# Reshaping a minibinder against holo-[acyl-carrier-protein] synthase

Target, holo-[acyl-carrier-protein] synthase from Bacillota: MLLVGVDITEISRIERAATRTPRFLKRVYTESELSYCYSKKNPYPSLAARWAAKEAFHKLHPRLSSQVRFTEVEVGVGPGGKPELNLYGGAREKAWEVELREIDVSLSHTRENAIAVVVARIG

Starting minibinder, 64 residues: EPLAREISEAEARRALAEGEIIQENPNAAGDSTLYKFLDPEGDFMSLRADKDASGNWSYVLREL

Modelled complex:
């Protein structure tokens, strides 16, 4: 069975949070995500896309909608630059409990919005 | 406090009005909404508003 989560996020909301409240970045993003996003001339579309991916993950299944920390759902960069999801701690445990198997992610953005789609097989 | 805390509707309204809302996620049925926001001190928070079968709302605040 396939599960799908989707989220669209205003880039300007992420930009405001990140610039006004530096603590926001450490609470939402892993060091690897921050390193990747801030290597870009404009980090905010990439930050917003990663927020959207974390939100989309929470929408896959009712048991993932709470008690999963944002830093436990990491958008990594796989072969050929393709995004991938890495799960840690509580997120990994809950994914195992609900039997999530093949998880994939796609990211896109416009000038104003970022979107992420997460798909997973549940077994 | 690290644990989730049930709060009154008045407290919930104040938290959202004073905070900077980043995301609002209602469910399709319209009986549950999850807010993610920054409070005035810059702490990352969630607020889940749920409506029961009798139409009464409850609110759970959690630091993320």
């Amino acid at each position: 069975m396939l599960l799908v989560g989707v989220d669209i996020t205003e880039i300007s909301r992420i930009e405001r949070a990140a610039t006004r409240t530096p603590r926001f970045l450490k609470r939402v993003y892993t060091e690897s995500e921050l390193s990747y996003c801030y290597s870009k001339k404009n980090p905010y579309p990439s930050l917003a896309a990663r927020w959207a991916a974390k939100e989309a993950f929470h929408k896959l299944h009712p048991r993932l909608s709470s008690q999963v920390r944002f830093t436990e759902v990491e958008v990594g960069v796989g072969p050929g630059g393709k995004p991938e999801l890495n799960l840690y701690g509580g997120a990994r445990e809950k994914a195992w409990e609900v039997e999530l198997r093949e998880i994939d992610v796609s990211l896109s953005h416009t000038r104003e919005n970022a979107i992420a789609v997460v798909v997973a097989r549940i077994g | 406090e690290p644990l989730a805390r049930e709060i009154s509707e008045a407290e919930a309204r104040r938290a959202l009005a004073e905070g900077e809302i980043i995301q609002e996620n209602p469910n399709a049925a319209g009986d549950s909404t999850l807010y993610k926001f920054l409070d005035p001190e810059g702490d990352f928070m969630s607020l889940r508003a749920d409506k029961d079968a009798s139409g009464n709302w409850s609110y759970v605040l959690r630091e993320l």

The modelled site on the target was mostly helical. It included a cluster of arginines (R13, R16, R20, R23, R27), hydrophobic residues (A17, F24, V28, W51, F70), the charged E55 and K59, and a strand bearing D7, I8 and T9.

All structures and binding outcomes were computed, not measured in the laboratory. Each trial modified the working design, the best sequence up to that point. Initially this was the starting minibinder, which could not be placed reliably on the target.

## Trial 1: E20F, Q23R, S54D, N56R

With E20F, Q23R, S54D and N56R, predicted affinity was lower. Spread over the binder's first strand, a loop and its fourth strand, the replacements added positive charge overall. Neither design had a dependable binding mode, so contacts could not explain the loss.

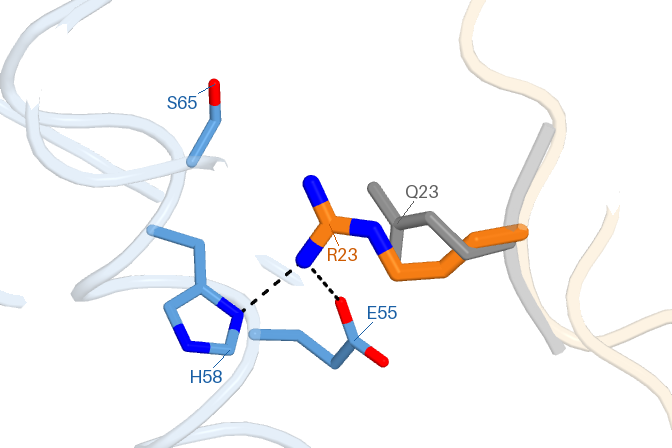
Q23R with target E55, H58 and S65, the old binder overlaid on the new pose (old side chain gray, new orange, target residues blue). Here and below, any dashes link polar atoms that lie close in one sampled model; a bond that most other predictions lack is treated as absent in the text.

## Trial 2: E41R

E41R came out behind in the prediction. Reversing this binder loop's charge may have been unfavorable beside an arginine-rich site, although the binder's position remained uncertain.

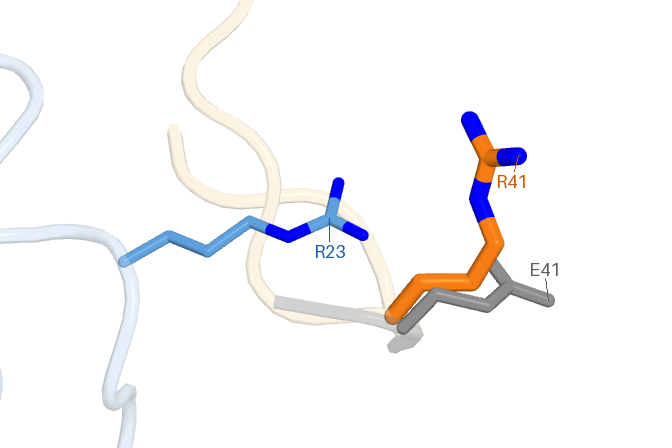
E41R with target R23.

## Trial 3: I22Y, L38F, E63Y, L64Q

Together, I22Y, L38F, E63Y and L64Q were expected to reduce affinity. They put aromatic rings on three binder strands and an amide side chain at the C-terminus. No trustworthy contacts emerged to explain the result.

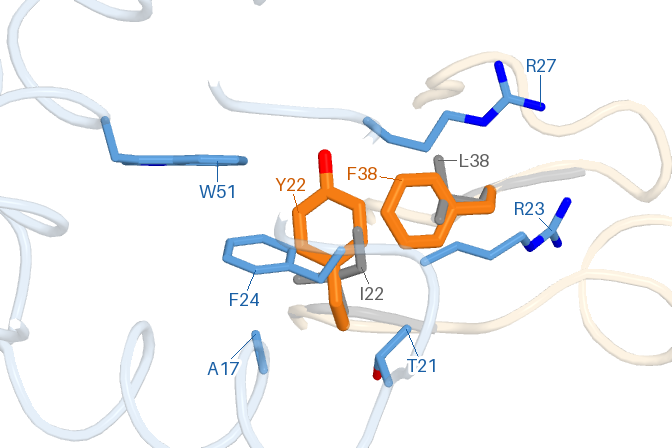
I22Y and L38F with target A17, F24 and W51, the old binder overlaid on the new pose.

## Trial 4: Q23N

Q23N left predicted affinity about the same. Shortening this first-strand side chain preserved its neutral amide and left the binding mode unresolved, and the replacement was not kept.

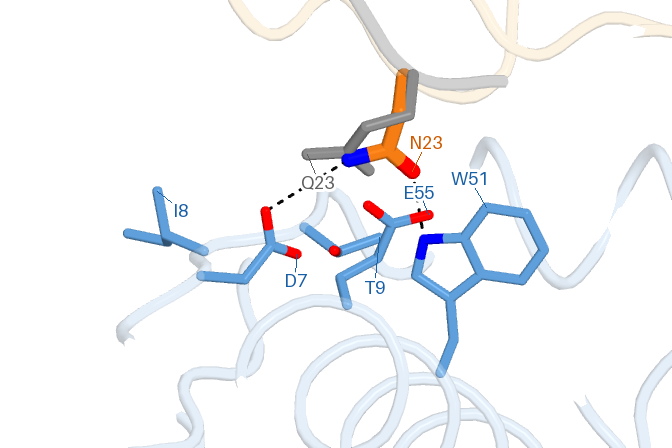
Q23N with target D7, I8, W51 and E55.

## Trial 5: I22N

Predicted affinity decreased with I22N. The binder's first strand lost a hydrophobic side chain that might otherwise have been buried, but neither model was certain enough to show this. The starting sequence remained the working design.

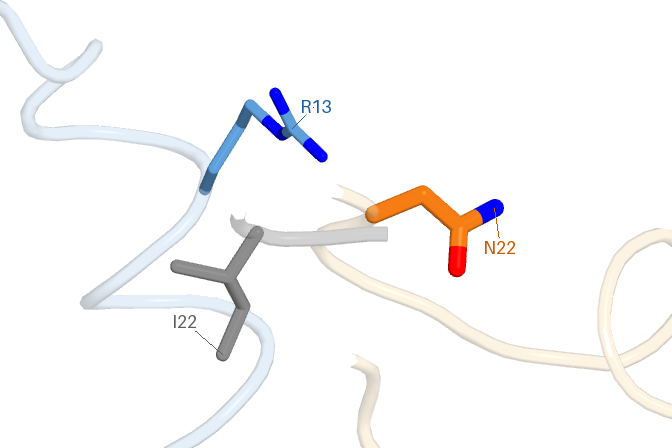
I22N with target R13, the old binder overlaid on the new pose.

## Trial 6: Q23K

Q23K was expected to enhance affinity. The binder now took a well-defined position, in which K23 formed a salt bridge with target D7 and a hydrogen bond to the backbone of target I8.

Lysine's long, positively charged side chain probably supplied an anchor that glutamine and asparagine could not. Arginine, also positive, had been tried only alongside other replacements, so its own effect was unknown. Q23K entered the working design.

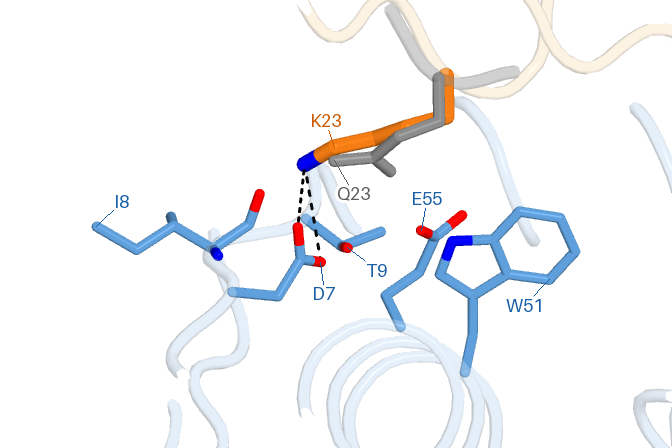
Q23K with target D7, I8, W51 and E55.

## Trial 7: K23Y

After K23Y, predicted affinity was lower. Tyrosine could not reproduce lysine's salt bridge to target D7, and the binder's placement became uncertain again. This supported the inference that charge mattered here, and K23 stayed.

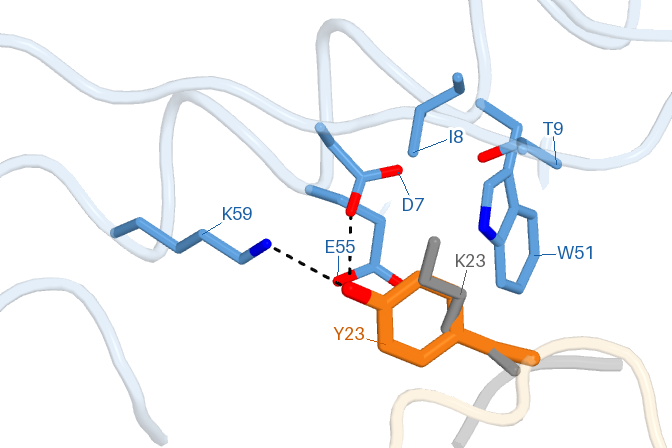
K23Y with target D7, I8, E55 and K59.

## Trial 8: E20L, L38F, G42A, L64E

The combination of E20L, L38F, G42A and L64E came out far behind in the prediction. In the working design, E20 formed salt bridges with target R16 and R20, while L38 rested against target A17, T21 and F24. Removing the charge or enlarging the leucine could have been costly, but the variant gave no reliable complex and neither change was isolated.

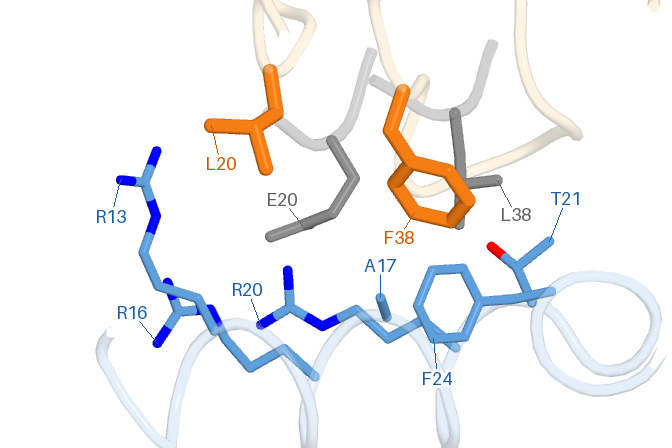
L38F and E20L with target R16, A17, R20 and F24.

## Trial 9: L38Y

L38Y alone decreased predicted affinity sharply. Leucine, on the binder's second strand, had fitted against target A17, T21 and F24, whereas tyrosine left the binding mode undefined. A rigid ring with a polar tip probably suited this surface poorly. L38 was retained.

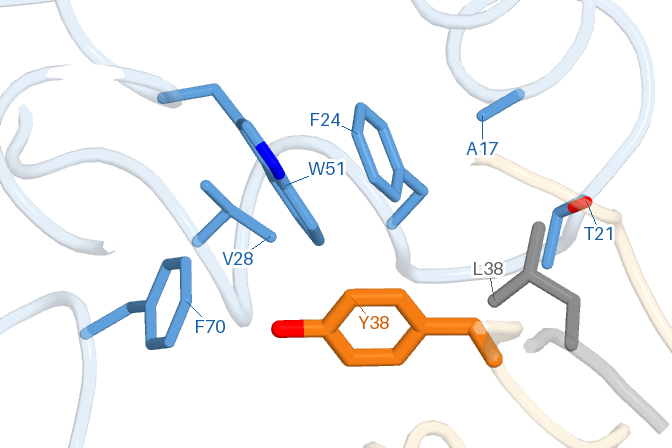
L38Y with target A17, T21, F24 and W51.

## Trial 10: K36F

K36F increased predicted affinity greatly. The second-strand lysine had lain against target W51, E55 and F70 and formed a salt bridge with that glutamate. Phenylalanine touched the same residues, and its ring was probably a better partner for the aromatic pair.

Target E55 now paired with binder K23, although this lysine also came near the like-charged target K59. The backbone of binder P40 gained a hydrogen bond to target R20, and binder L38 lost contact with target T21. K36F was carried forward.

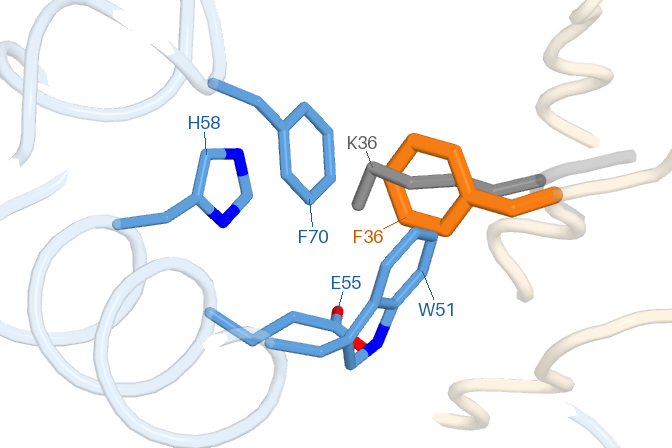
K36F with target W51, E55, H58 and F70.

## Trial 11: I21F, I22V, K23N, N25L

Predicted affinity was lower with I21F, I22V, K23N and N25L, all in the first strand. The binder adopted a different orientation. Its I22 had nestled against target A17, F24 and W51, but V22 only grazed target T21 and P22. Binder position 23 exchanged salt bridges with target D7 and E55 for hydrogen bonds to target T21 and the R20 backbone.

Binder F21 found no steady partner, while L25 lay against target R13, A17 and R16. The new contacts apparently did not compensate for the old, and the set was discarded.

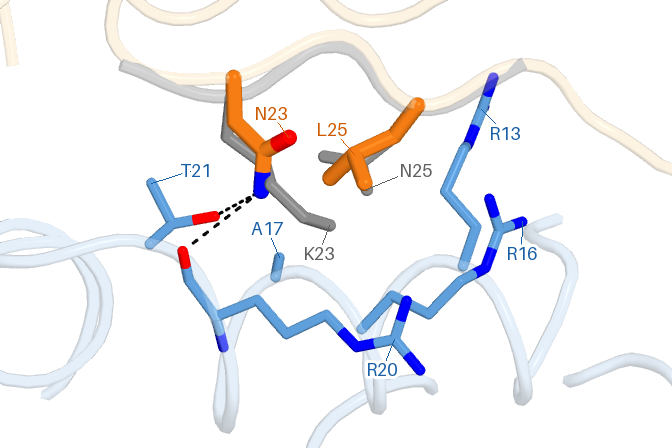
K23N and N25L with target R13, R16, R20 and T21, the old binder overlaid on the new pose.

## Trial 12: E1H, E20Q, L38Y, P40W

E1H, E20Q, L38Y and P40W were jointly expected to reduce affinity severely. The variant could not be positioned with confidence. L38Y had been damaging alone and was a likely contributor, though neutralizing binder E20, the partner of target R16 and R20, or replacing the loop proline may also have mattered.

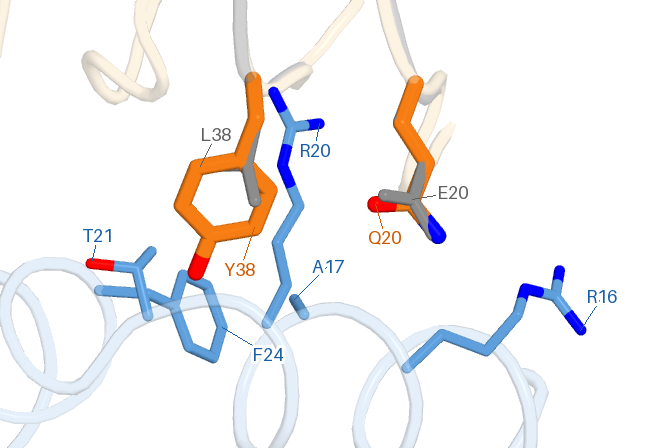
L38Y and E20Q with target R16, A17, R20 and F24, the variant overlaid on the earlier design's pose.

## Trial 13: L64H

L64H came out roughly level in the prediction. Both terminal residues hydrogen-bonded to target R27 through their own backbone, which may explain why the side chain made little difference. The working design kept leucine.

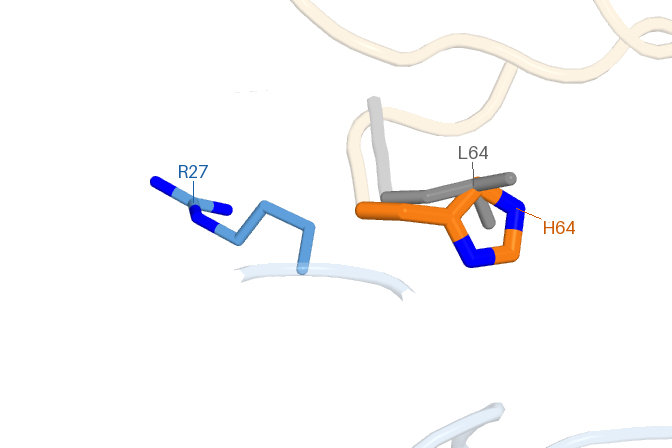
L64H with target R27.

## Trial 14: I22Q

With I22Q, predicted affinity was much lower. Isoleucine had sat against target A17, F24 and W51, and glutamine left no dependable binding mode. Like the earlier asparagine, this polar amide probably matched the hydrophobic patch poorly, and I22 stayed.

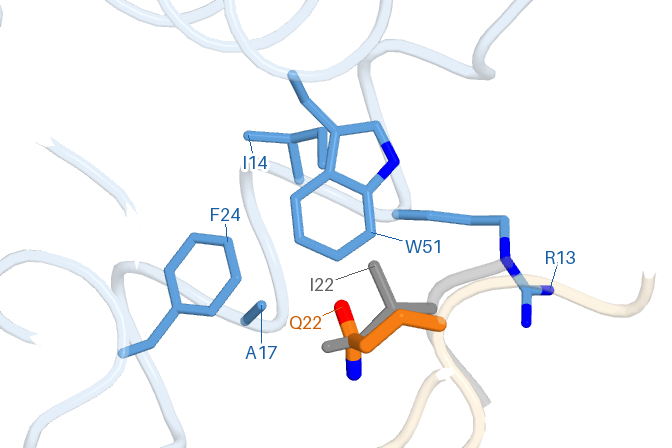
I22Q with target A17, F24 and W51.

## Trial 15: G42Y

G42Y decreased predicted affinity. The third-strand glycine had made a backbone hydrogen bond to target R23, whereas tyrosine leaned on target R20 and T21. Binder D39 and P40 lost their backbone hydrogen bonds to target R20, suggesting that the added bulk disturbed the neighboring loop. Glycine was retained.

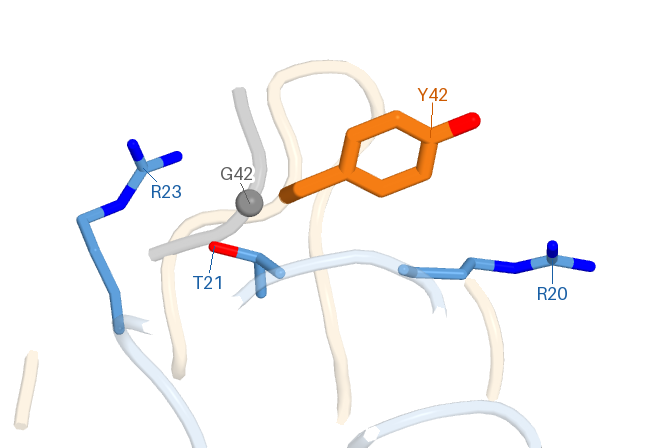
G42Y with target R20, T21 and R23.

## Trial 16: E20P, F36E, L38M, D39S

The variant carrying E20P, F36E, L38M and D39S fell far behind in the prediction. Binder E36 placed a negative charge beside target E55 instead of a ring against target W51 and F70. Binder P20 could not form the salt bridges to target R16 and R20.

The binder shifted, and its K23 lost the hydrogen bond to target I8. New salt bridges, from binder E24 to target R13 and binder D43 to target R27, apparently did not offset these losses. No replacement was kept.

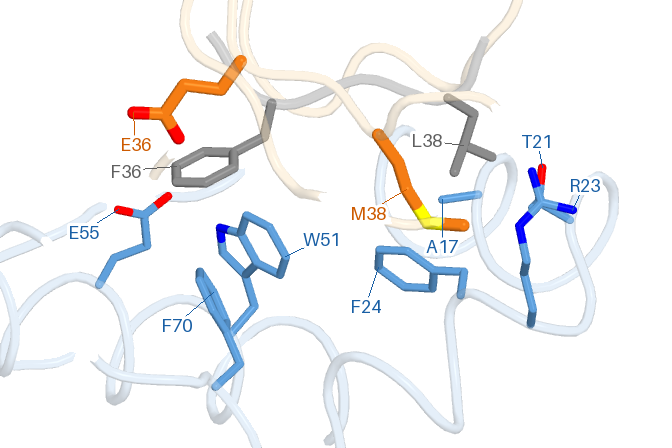
L38M and F36E with target F24, W51, E55 and F70.

## Trial 17: E20M, Y35W, R48Q, L64H

Predicted affinity was higher with E20M, Y35W, R48Q and L64H. Binder M20 traded salt bridges with target R16 and R20 for packing against them, plausibly along their hydrocarbon segments. Binder positions 35 and 48 had no steady target contact before or after, and H64, neutral when tried alone, preserved the backbone bond to target R27. The contacts did not establish which replacement produced the gain, and all four were kept.

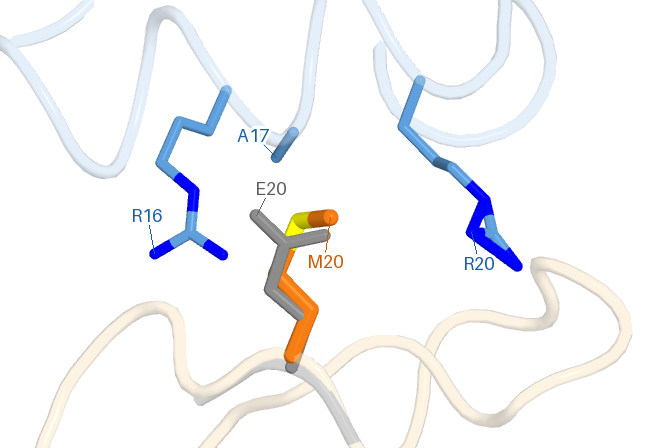
E20M with target R16, A17 and R20.

## The final design and the target's preferences

The best design overall: EPLAREISEAEARRALAEGMIIKENPNAAGDSTLWFFLDPEGDFMSLQADKDASGNWSYVLREH

It carried E20M, Q23K, Y35W, K36F, R48Q and L64H. Its interface was confidently modelled, and its predicted affinity was far higher than at the start.

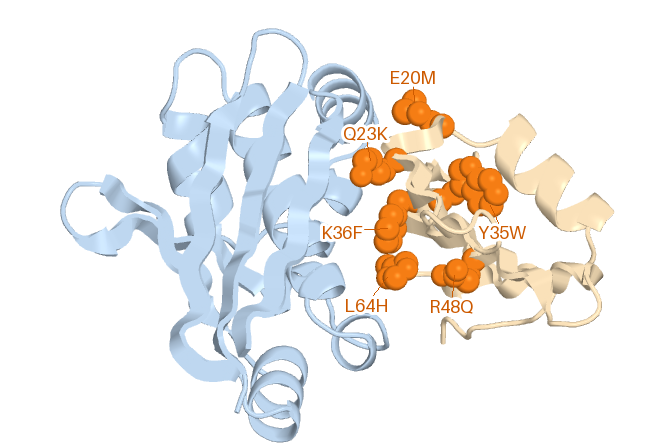
The final complex, with the target pale blue, the binder pale orange and side chains that differ from the start as orange spheres.

The predictions favored lysine at binder position 23, reaching target D7 and E55, and phenylalanine at 36, against target W51 and F70. They also favored aliphatic I22 and L38 on the binder, against target A17 and F24. Binder F44 added hydrophobic packing and D43 paired with target R23, though neither was varied.

Along the target's arginines, the models favored backbone hydrogen bonds from binder residues 40 to 42, with glycine at 42. They accommodated glutamate or methionine at 20, and leucine or histidine at 64. The choices to avoid, by these predictions, were polar amides at 22, tyrosine at 23, 38 or 42, and probably a charged residue at 36.